Biochemist: A lone glutamate stands out among the largely hydrophobic strand residues at this site on the target, a DUF6916 domain-containing protein from Gammaproteobacteria. The binder is a nanobody, numbered sequentially along its chain.

Target: MQQISQERFTQHQGSQFEVLAAPDYPLQLEAVNSSTPPSPEFEAFSLNFSGPRPHLPQATYVLQHAELGELALFITPVAERGGRIEYESVFVRQRVA

Starting nanobody: QVQLVESGGGLVQPGGSLRLSCAASGITDDMFLGGWYRQAPGKQRELVARSISVGRIKYADSVKGRFTISRDNDKSTVYLQMNSLKPEDTAVYYCNIIEVQQRGPGGDDSWGQGTQVTVSS

Folding the sequences together gives this model.
Amino acid sequence: MQQISQERFTQHQGSQFEVLAAPDYPLQLEAVNSSTPPSPEFEAFSLNFSGPRPHLPQATYVLQHAELGELALFITPVAERGGRIEYESVFVRQRVA
Amino acid sequence: QVQLVESGGGLVQPGGSLRLSCAASGITDDMFLGGWYRQAPGKQRELVARSISVGRIKYADSVKGRFTISRDNDKSTVYLQMNSLKPEDTAVYYCNIIEVQQRGPGGDDSWGQGTQVTVSS
Repeated sequence: MQQISQERFTQHQGSQFEVLAAPDYPLQLEAVNSSTPPSPEFEAFSLNFSGPRPHLPQATYVLQHAELGELALFITPVAERGGRIEYESVFVRQRVA
Repeated sequence: QVQLVESGGGLVQPGGSLRLSCAASGITDDMFLGGWYRQAPGKQRELVARSISVGRIKYADSVKGRFTISRDNDKSTVYLQMNSLKPEDTAVYYCNIIEVQQRGPGGDDSWGQGTQVTVSS
């Protein structure tokens, strides 16, 4: 499975991801946020998703995206606003040359 | 730098059982999903079983009810329990590890070198 860049996620802000373990549960990518990495060879960013009630428990999920294909993300529910659940996926990983 | 070593293959009679093991090294946490694929001579590699979430497994229709995937986090090992084996299950079995996007340094999926399973009388 190929690594997906922060830039590719940013290009697909606003798009929906299918959760294979819960196929009727759409996750919408709301934001991609940069963070300060621990050192120059690392990158740090987060993805914020939203989805309907009831929330998905914190876990690793295989997602399907029309353009990005299949990917595995660790996803944490972090808030509920306006009847929707907010989620976060935090990245701290070594940069690809 | 994930390295995978499969073991547990062999010759078994129809109706027999085998347990395949896949020892993974270079994995630092439990943020990975394990899977098993197989390839018979002259055929494409096909899915046997893979985790798609905690407690959620996708199995090929041909093995449902007979094969079970599991893992042992303490040993970084993925297992495939194969019961009620049939001649059609004869193939080289490959372990595959899918790492979450958040942790990988980049690169392709990790695969082992394979272990032969032969079911014949």

Structural biologist: All the structures and outcomes here come from computer prediction, not measurement. Each round substitutes residues in the nanobody and compares the variant with the running best, initially the starting design.

Biochemist: Is Ser53Asn, in CDR2, likely to harm binding?

Structural biologist: Yes, it is predicted to be harmful. Ser53 rests against the target's Tyr61, whereas the asparagine variant has no reliable placement. The larger amide may crowd that spot. Serine stays.

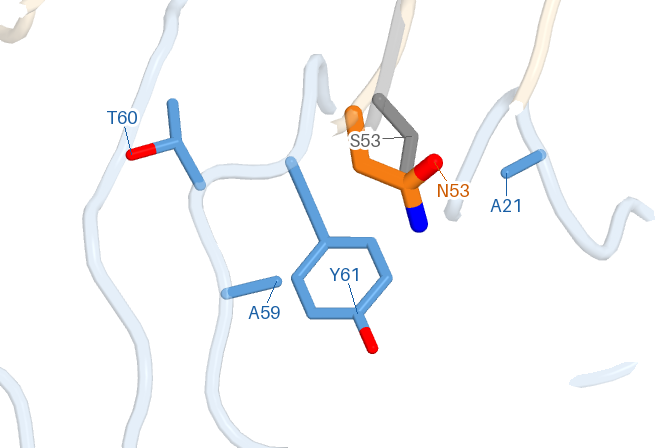
Ser53Asn near the target's Thr60 and Tyr61, with the old side chain gray, the new one orange and target residues blue. Dashes in these pictures mark polar contacts in a single prediction; the description keeps to bonds found in a majority of the models.

Biochemist: Which direction does binding move with Met31Asn, in CDR1?

Structural biologist: It stays about flat in the prediction. Methionine lies against the target's Phe74, while asparagine instead hydrogen-bonds to the target's Thr60, and some CDR3 contacts shift. The polar gain may offset the lost packing. The running best is unchanged.

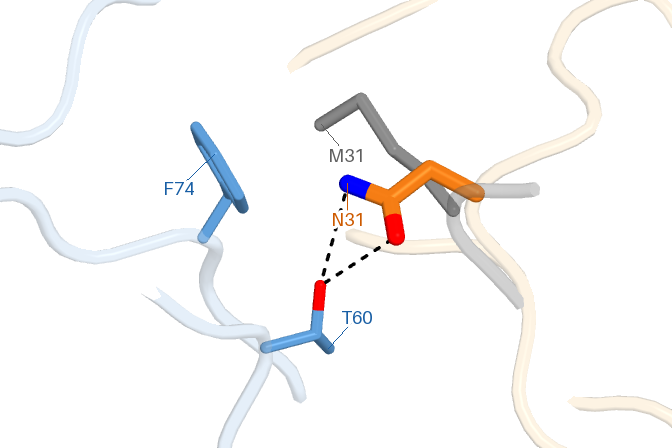
Met31Asn with the target's Thr60 and Phe74.

Biochemist: Does Arg50Glu, in CDR2, strengthen the nanobody's hold?

Structural biologist: No, predicted binding gets much weaker. Arg50 forms a salt bridge with that lone target glutamate, Glu70. The variant cannot be placed with confidence, plausibly because it swaps an attraction for a pair of like charges. Arginine stays.

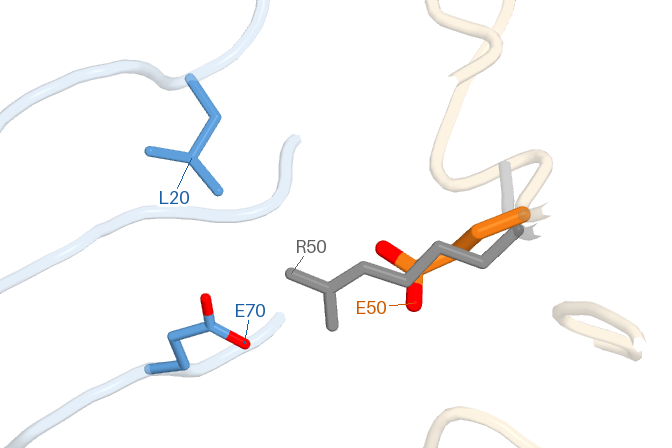
Arg50Glu laid onto the earlier design's pose, with the target's Leu20 and Glu70.

Biochemist: Does the Gln101Tyr variant, in CDR3, lose affinity?

Structural biologist: Yes, a great deal of predicted affinity is lost. Gln101 hydrogen-bonds through its side chain to the target backbone at Gln2 and Ile4, and nestles against the target's Gln3, Ile4, Leu71, Leu73 and Phe91. Its own backbone bonds to the target's Ala72 and Arg93. Tyrosine yields no dependable pose; a rigid ring probably cannot fit where the slender amide does.

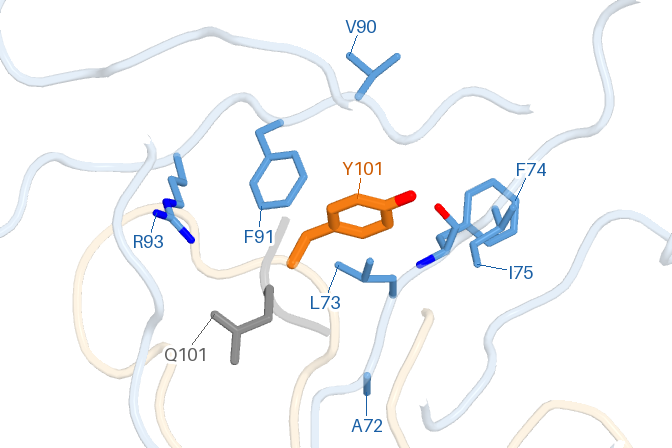
Gln101Tyr laid onto the earlier design's pose, with the target's Ala72, Leu73, Phe91 and Arg93.

Biochemist: Consider Val100Pro, also in CDR3. Does it raise, lower or preserve binding?

Structural biologist: It raises predicted binding and becomes the running best. Valine touches the target's Thr60 and Ala72; proline leans on its Leu73. New hydrogen bonds link the binder's Met31 backbone to the target's Thr60, and the binder's Arg56 to the target's Ala21 backbone. Proline restricts backbone rotation, so it may hold the loop in a shape that fits.

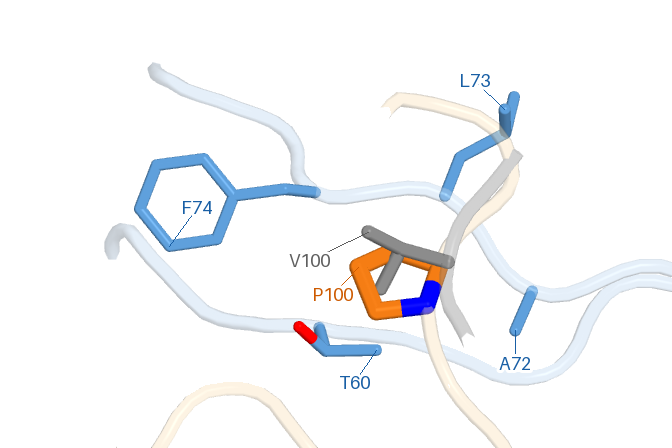
Val100Pro with the target's Thr60, Ala72 and Leu73.

Biochemist: Is Ile52Arg, in CDR2, likely to be harmful?

Structural biologist: Yes, the prediction is far worse. Ile52 sits on a hydrophobic patch formed by the target's Leu20, Ala21 and Val62, and pairs backbone to backbone with that valine. With arginine the pose is uncertain. A long, charged side chain presumably suits this nonpolar surface poorly.

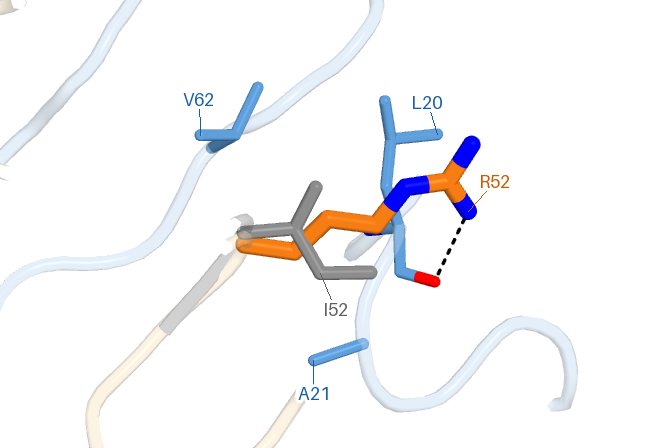
Ile52Arg with the target's Leu20, Ala21 and Val62.

Biochemist: Which way does binding move with Arg50Glu/Asp108Asn?

Structural biologist: Downward in the model, so neither is kept. Glu50 has no stable partner in place of the salt bridge. In CDR3, Asp108 bonds to the target's Gln3 backbone, while asparagine only grazes its Met1. The binder's Ile52, Arg56 and Asp109 lose hydrogen bonds, though its Gln102 gains one to the target's Ser89. The drop is milder than with Arg50Glu alone, but Pro100 is now present too, so Asn108 cannot take the credit.

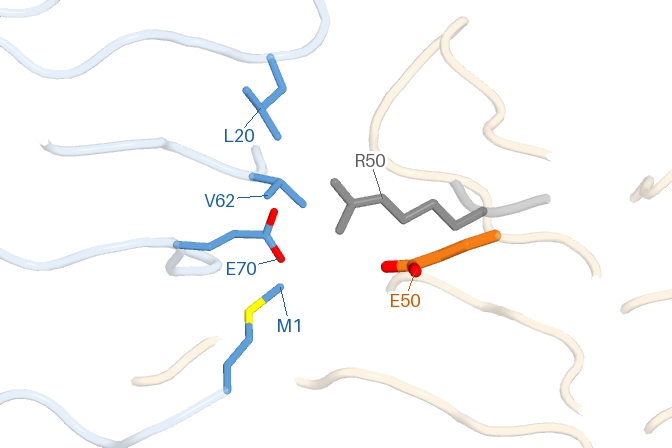
Arg50Glu with the target's Leu20, Val62 and Glu70.

Biochemist: Does Arg50Tyr/Glu99Met strengthen the hold on the target?

Structural biologist: No, modelled binding gets far weaker, and the placement is unreliable. Tyrosine cannot replace Arg50's charge pairing with the target's Glu70, while Glu99, in CDR3, only brushes the target's Ala72 to begin with. The missing salt bridge is the likelier cause, but the substitutions are not separated.

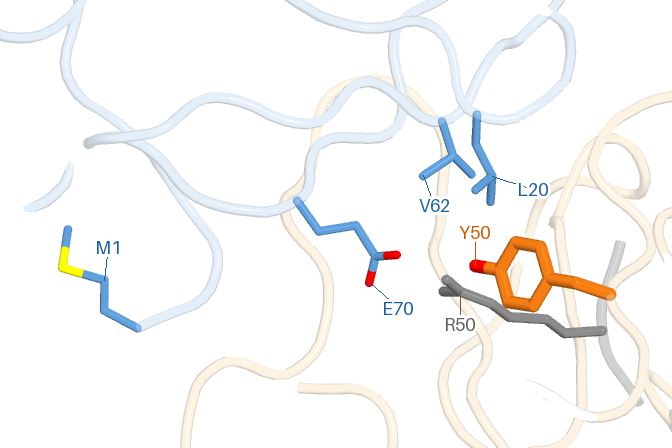
Arg50Tyr with the target's Leu20, Val62 and Glu70.

Biochemist: Does the Met31Gln variant lose affinity?

Structural biologist: No, it gains predicted affinity, and Gln31 joins Pro100 in the running best. Like methionine, glutamine lies against the target's Phe74 and bonds through its backbone to the target's Thr60. The binder's Asp109 actually stops packing against the target's Met1, so the contacts do not explain the gain.

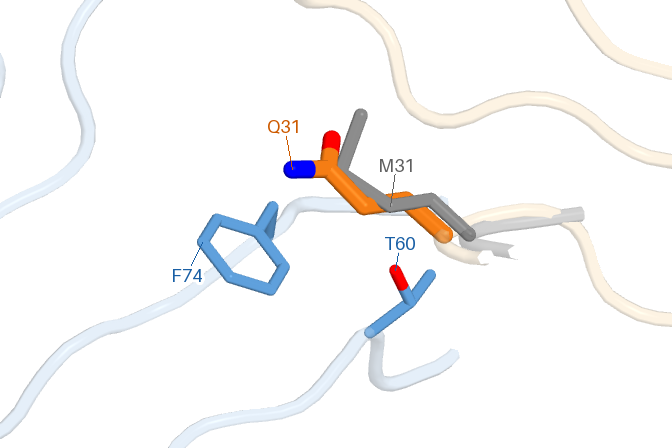
Met31Gln with the target's Thr60 and Phe74.

Biochemist: Consider Arg50Gly. Does it raise, lower or preserve binding?

Structural biologist: It lowers predicted binding sharply. The salt bridge to the target's Glu70 disappears, and glycine makes no lasting contact. Since glycine brings neither bulk nor negative charge, losing the arginine appears costly in itself.

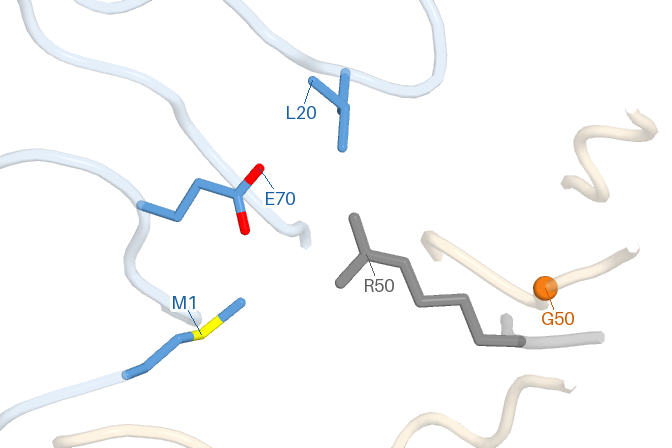
Arg50Gly with the target's Leu20 and Glu70.

Biochemist: Is Gln101Asp likely to hurt binding?

Structural biologist: Yes, it is predicted to hurt badly. Aspartate retains only the backbone pairing with the target's Ala72, giving up glutamine's other hydrogen bonds and its packing. It is shorter, charged and unable to donate side-chain hydrogen bonds, probably a poor match for this largely nonpolar niche. New contacts from the binder's Gln102 to the target's Val90 and Val92 do not compensate.

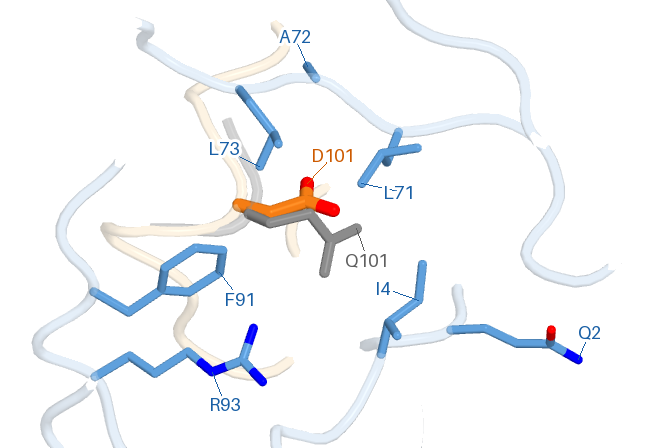
Gln101Asp with the target's Gln2, Ile4, Ala72 and Phe91.

Biochemist: Where does binding go with Gln102Trp, in CDR3?

Structural biologist: Steeply downward, by prediction. Gln102 fits against the target's Leu73, Phe74 and Phe91 and hydrogen-bonds to the Phe74 backbone. Aromatic neighbors might seem to invite tryptophan, but no trustworthy pose emerges. Its double ring may simply be too large.

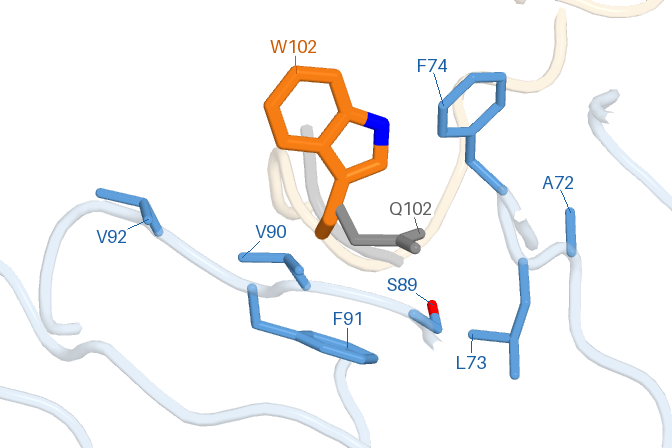
Gln102Trp with the target's Leu73, Phe74 and Phe91.

Biochemist: Does Gln101Phe/Pro105Gly tighten the nanobody's grip?

Structural biologist: No, the computed grip is much weaker, with no clear placement. Phenylalanine lacks the amide that Gln101 offers the target backbone. Pro105 only skims the target's Gln3, though glycine could loosen CDR3. The result echoes Gln101Tyr, but either substitution could contribute.

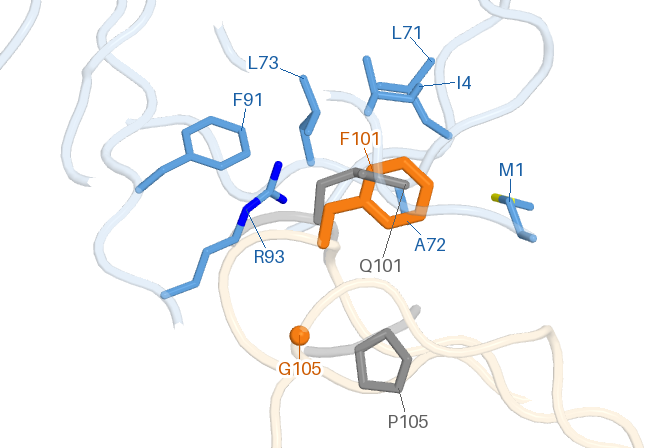
Gln101Phe/Pro105Gly with the target's Ile4, Leu71, Leu73 and Phe91.

Biochemist: Does the Ile52Leu/Ser53Pro variant lose affinity?

Structural biologist: Yes, predicted affinity falls heavily, and the pose is in doubt. Leucine changes the branching that meets the target's Leu20, Ala21 and Val62. Proline, replacing the serine by the target's Tyr61, may distort the adjacent backbone pairing with Val62. Neither can be blamed alone.

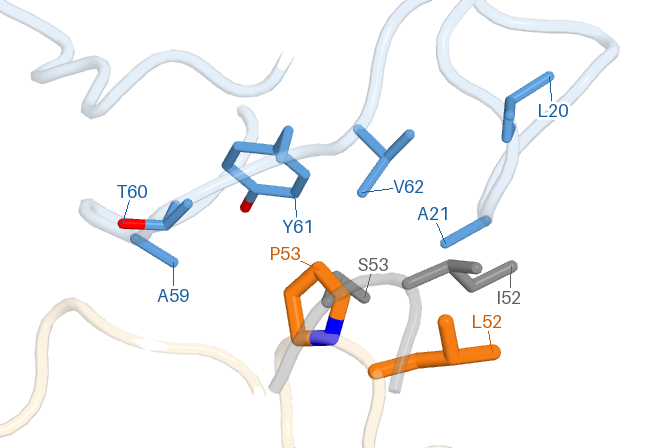
Ile52Leu/Ser53Pro with the target's Leu20, Ala21, Tyr61 and Val62.

Biochemist: Consider Arg50Ser. Is binding raised, lowered or preserved?

Structural biologist: Greatly lowered, in the prediction. Serine finds no consistent contact where arginine pairs with the target's Glu70. Polarity alone seems insufficient; reach and positive charge probably both matter.

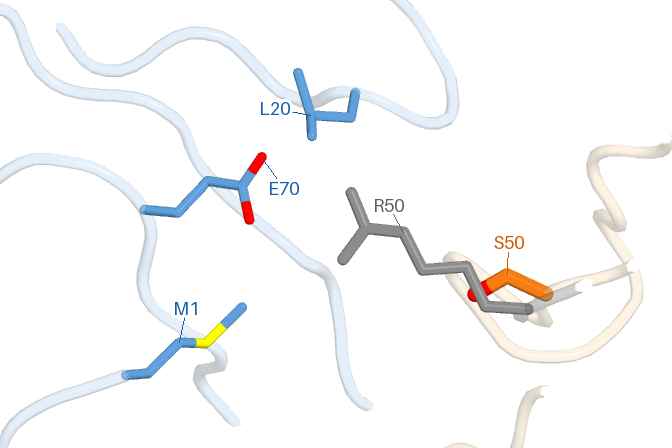
Arg50Ser with the target's Leu20 and Glu70.

Biochemist: Is Gly106Leu, in CDR3, likely to be harmful?

Structural biologist: Yes, it is expected to weaken binding, so glycine stays. Neither residue touches the target consistently, leaving the contacts no explanation to offer. Perhaps the loop needs glycine's backbone freedom here.

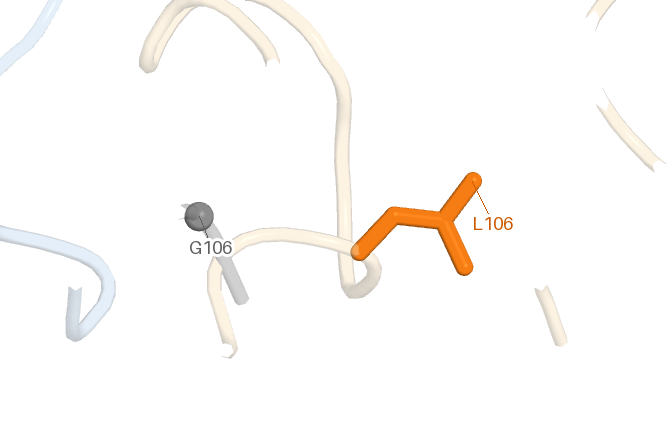
Gly106Leu, with the old binder laid onto the new pose and no target residue close enough to draw.

Biochemist: Which direction does binding move with Gln102Asn/Asp108Gly?

Structural biologist: Upward in the model, and both enter the running best. Asn102 gives up the target's Leu73 but still packs against its Phe74 and Phe91, and bonds to the Val90 backbone as well as that of Phe74. Position 108 only grazes the target's Met1, before and after. The binder's Arg103 settles on the target's Phe74, while the binder's Gln31 and Pro105 gain hydrogen bonds to the target's Thr60 and Gln3, respectively. The shorter amide may fit better, but the credit belongs to the pair.

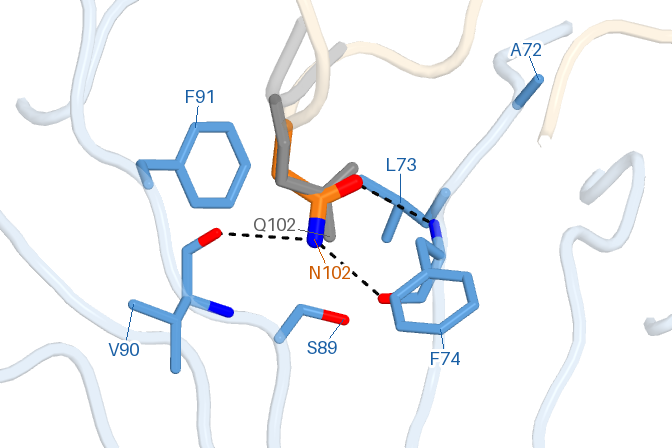
Gln102Asn with the target's Leu73, Phe74, Val90 and Phe91.

Biochemist: Does Ser53Gly strengthen the hold on the target?

Structural biologist: Yes, it strengthens predicted binding and is kept. Serine presses on the target's Tyr61, whereas glycine just brushes its Ala21, Thr60 and Tyr61. The binder's Val54 now packs against the target's Pro57 and Tyr61, and its Asp109 against the target's Met1 again, although its Gln31 loses the side-chain bond to the target's Thr60. Removing the side chain may let CDR2 settle closer, which also fits the setback with the larger asparagine.

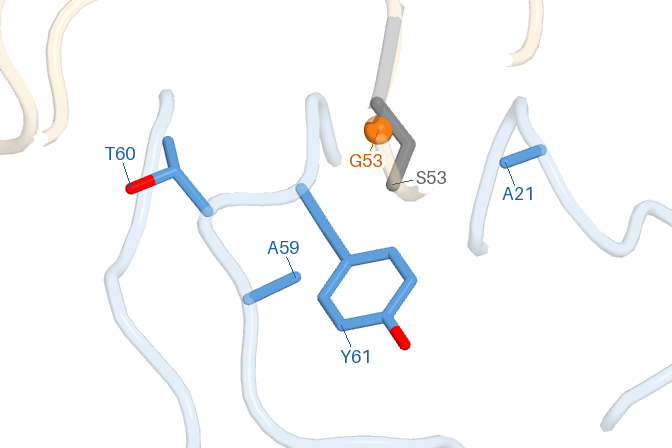
Ser53Gly with the target's Ala21, Thr60 and Tyr61.

Biochemist: Which design is best overall?

Structural biologist: The one carrying Met31Gln/Ser53Gly/Val100Pro/Gln102Asn/Asp108Gly. It is predicted to bind far better than the start, with a confidently modelled interface.

Final nanobody: QVQLVESGGGLVQPGGSLRLSCAASGITDDQFLGGWYRQAPGKQRELVARSIGVGRIKYADSVKGRFTISRDNDKSTVYLQMNSLKPEDTAVYYCNIIEPQNRGPGGGDSWGQGTQVTVSS

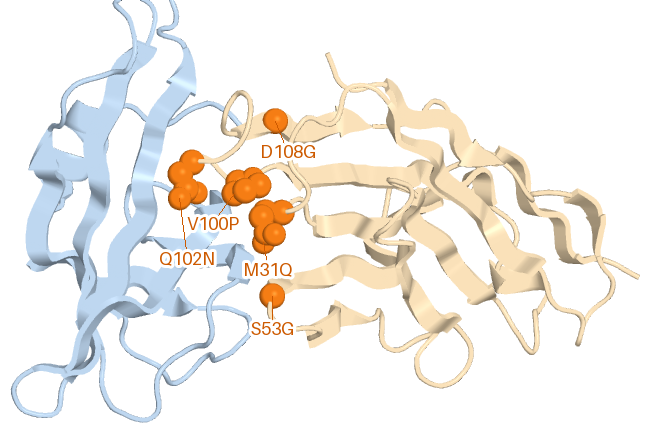
The whole final complex, with the target pale blue, the binder pale orange and side chains that differ from the start as orange spheres.

Biochemist: So what does this target want from a binder?

Structural biologist: The predictions favor keeping the binder's Arg50 for its salt bridge with the target's Glu70, and Ile52 as a hydrophobic side chain on the target's Leu20, Ala21 and Val62. They also favor Gln101, a long, neutral amide that reaches the target's N-terminal backbone while packing against its Leu71, Leu73 and Phe91.

Around those anchors, they favor proline at binder position 100, glutamine at 31 against the target's Phe74, and glycine at 53, with Val54 lying on the target's Pro57 and Tyr61. A small amide at 102, bonded to the target backbone, does well, at least alongside Gly108.

They disfavor losing the arginine at binder position 50, putting arginine at 52, enlarging 53, placing a ring or aspartate at 101 or tryptophan at 102, and swapping Gly106 for leucine. Although the site is largely hydrophobic, the predictions prefer well-placed amides to large aromatic side chains in CDR3.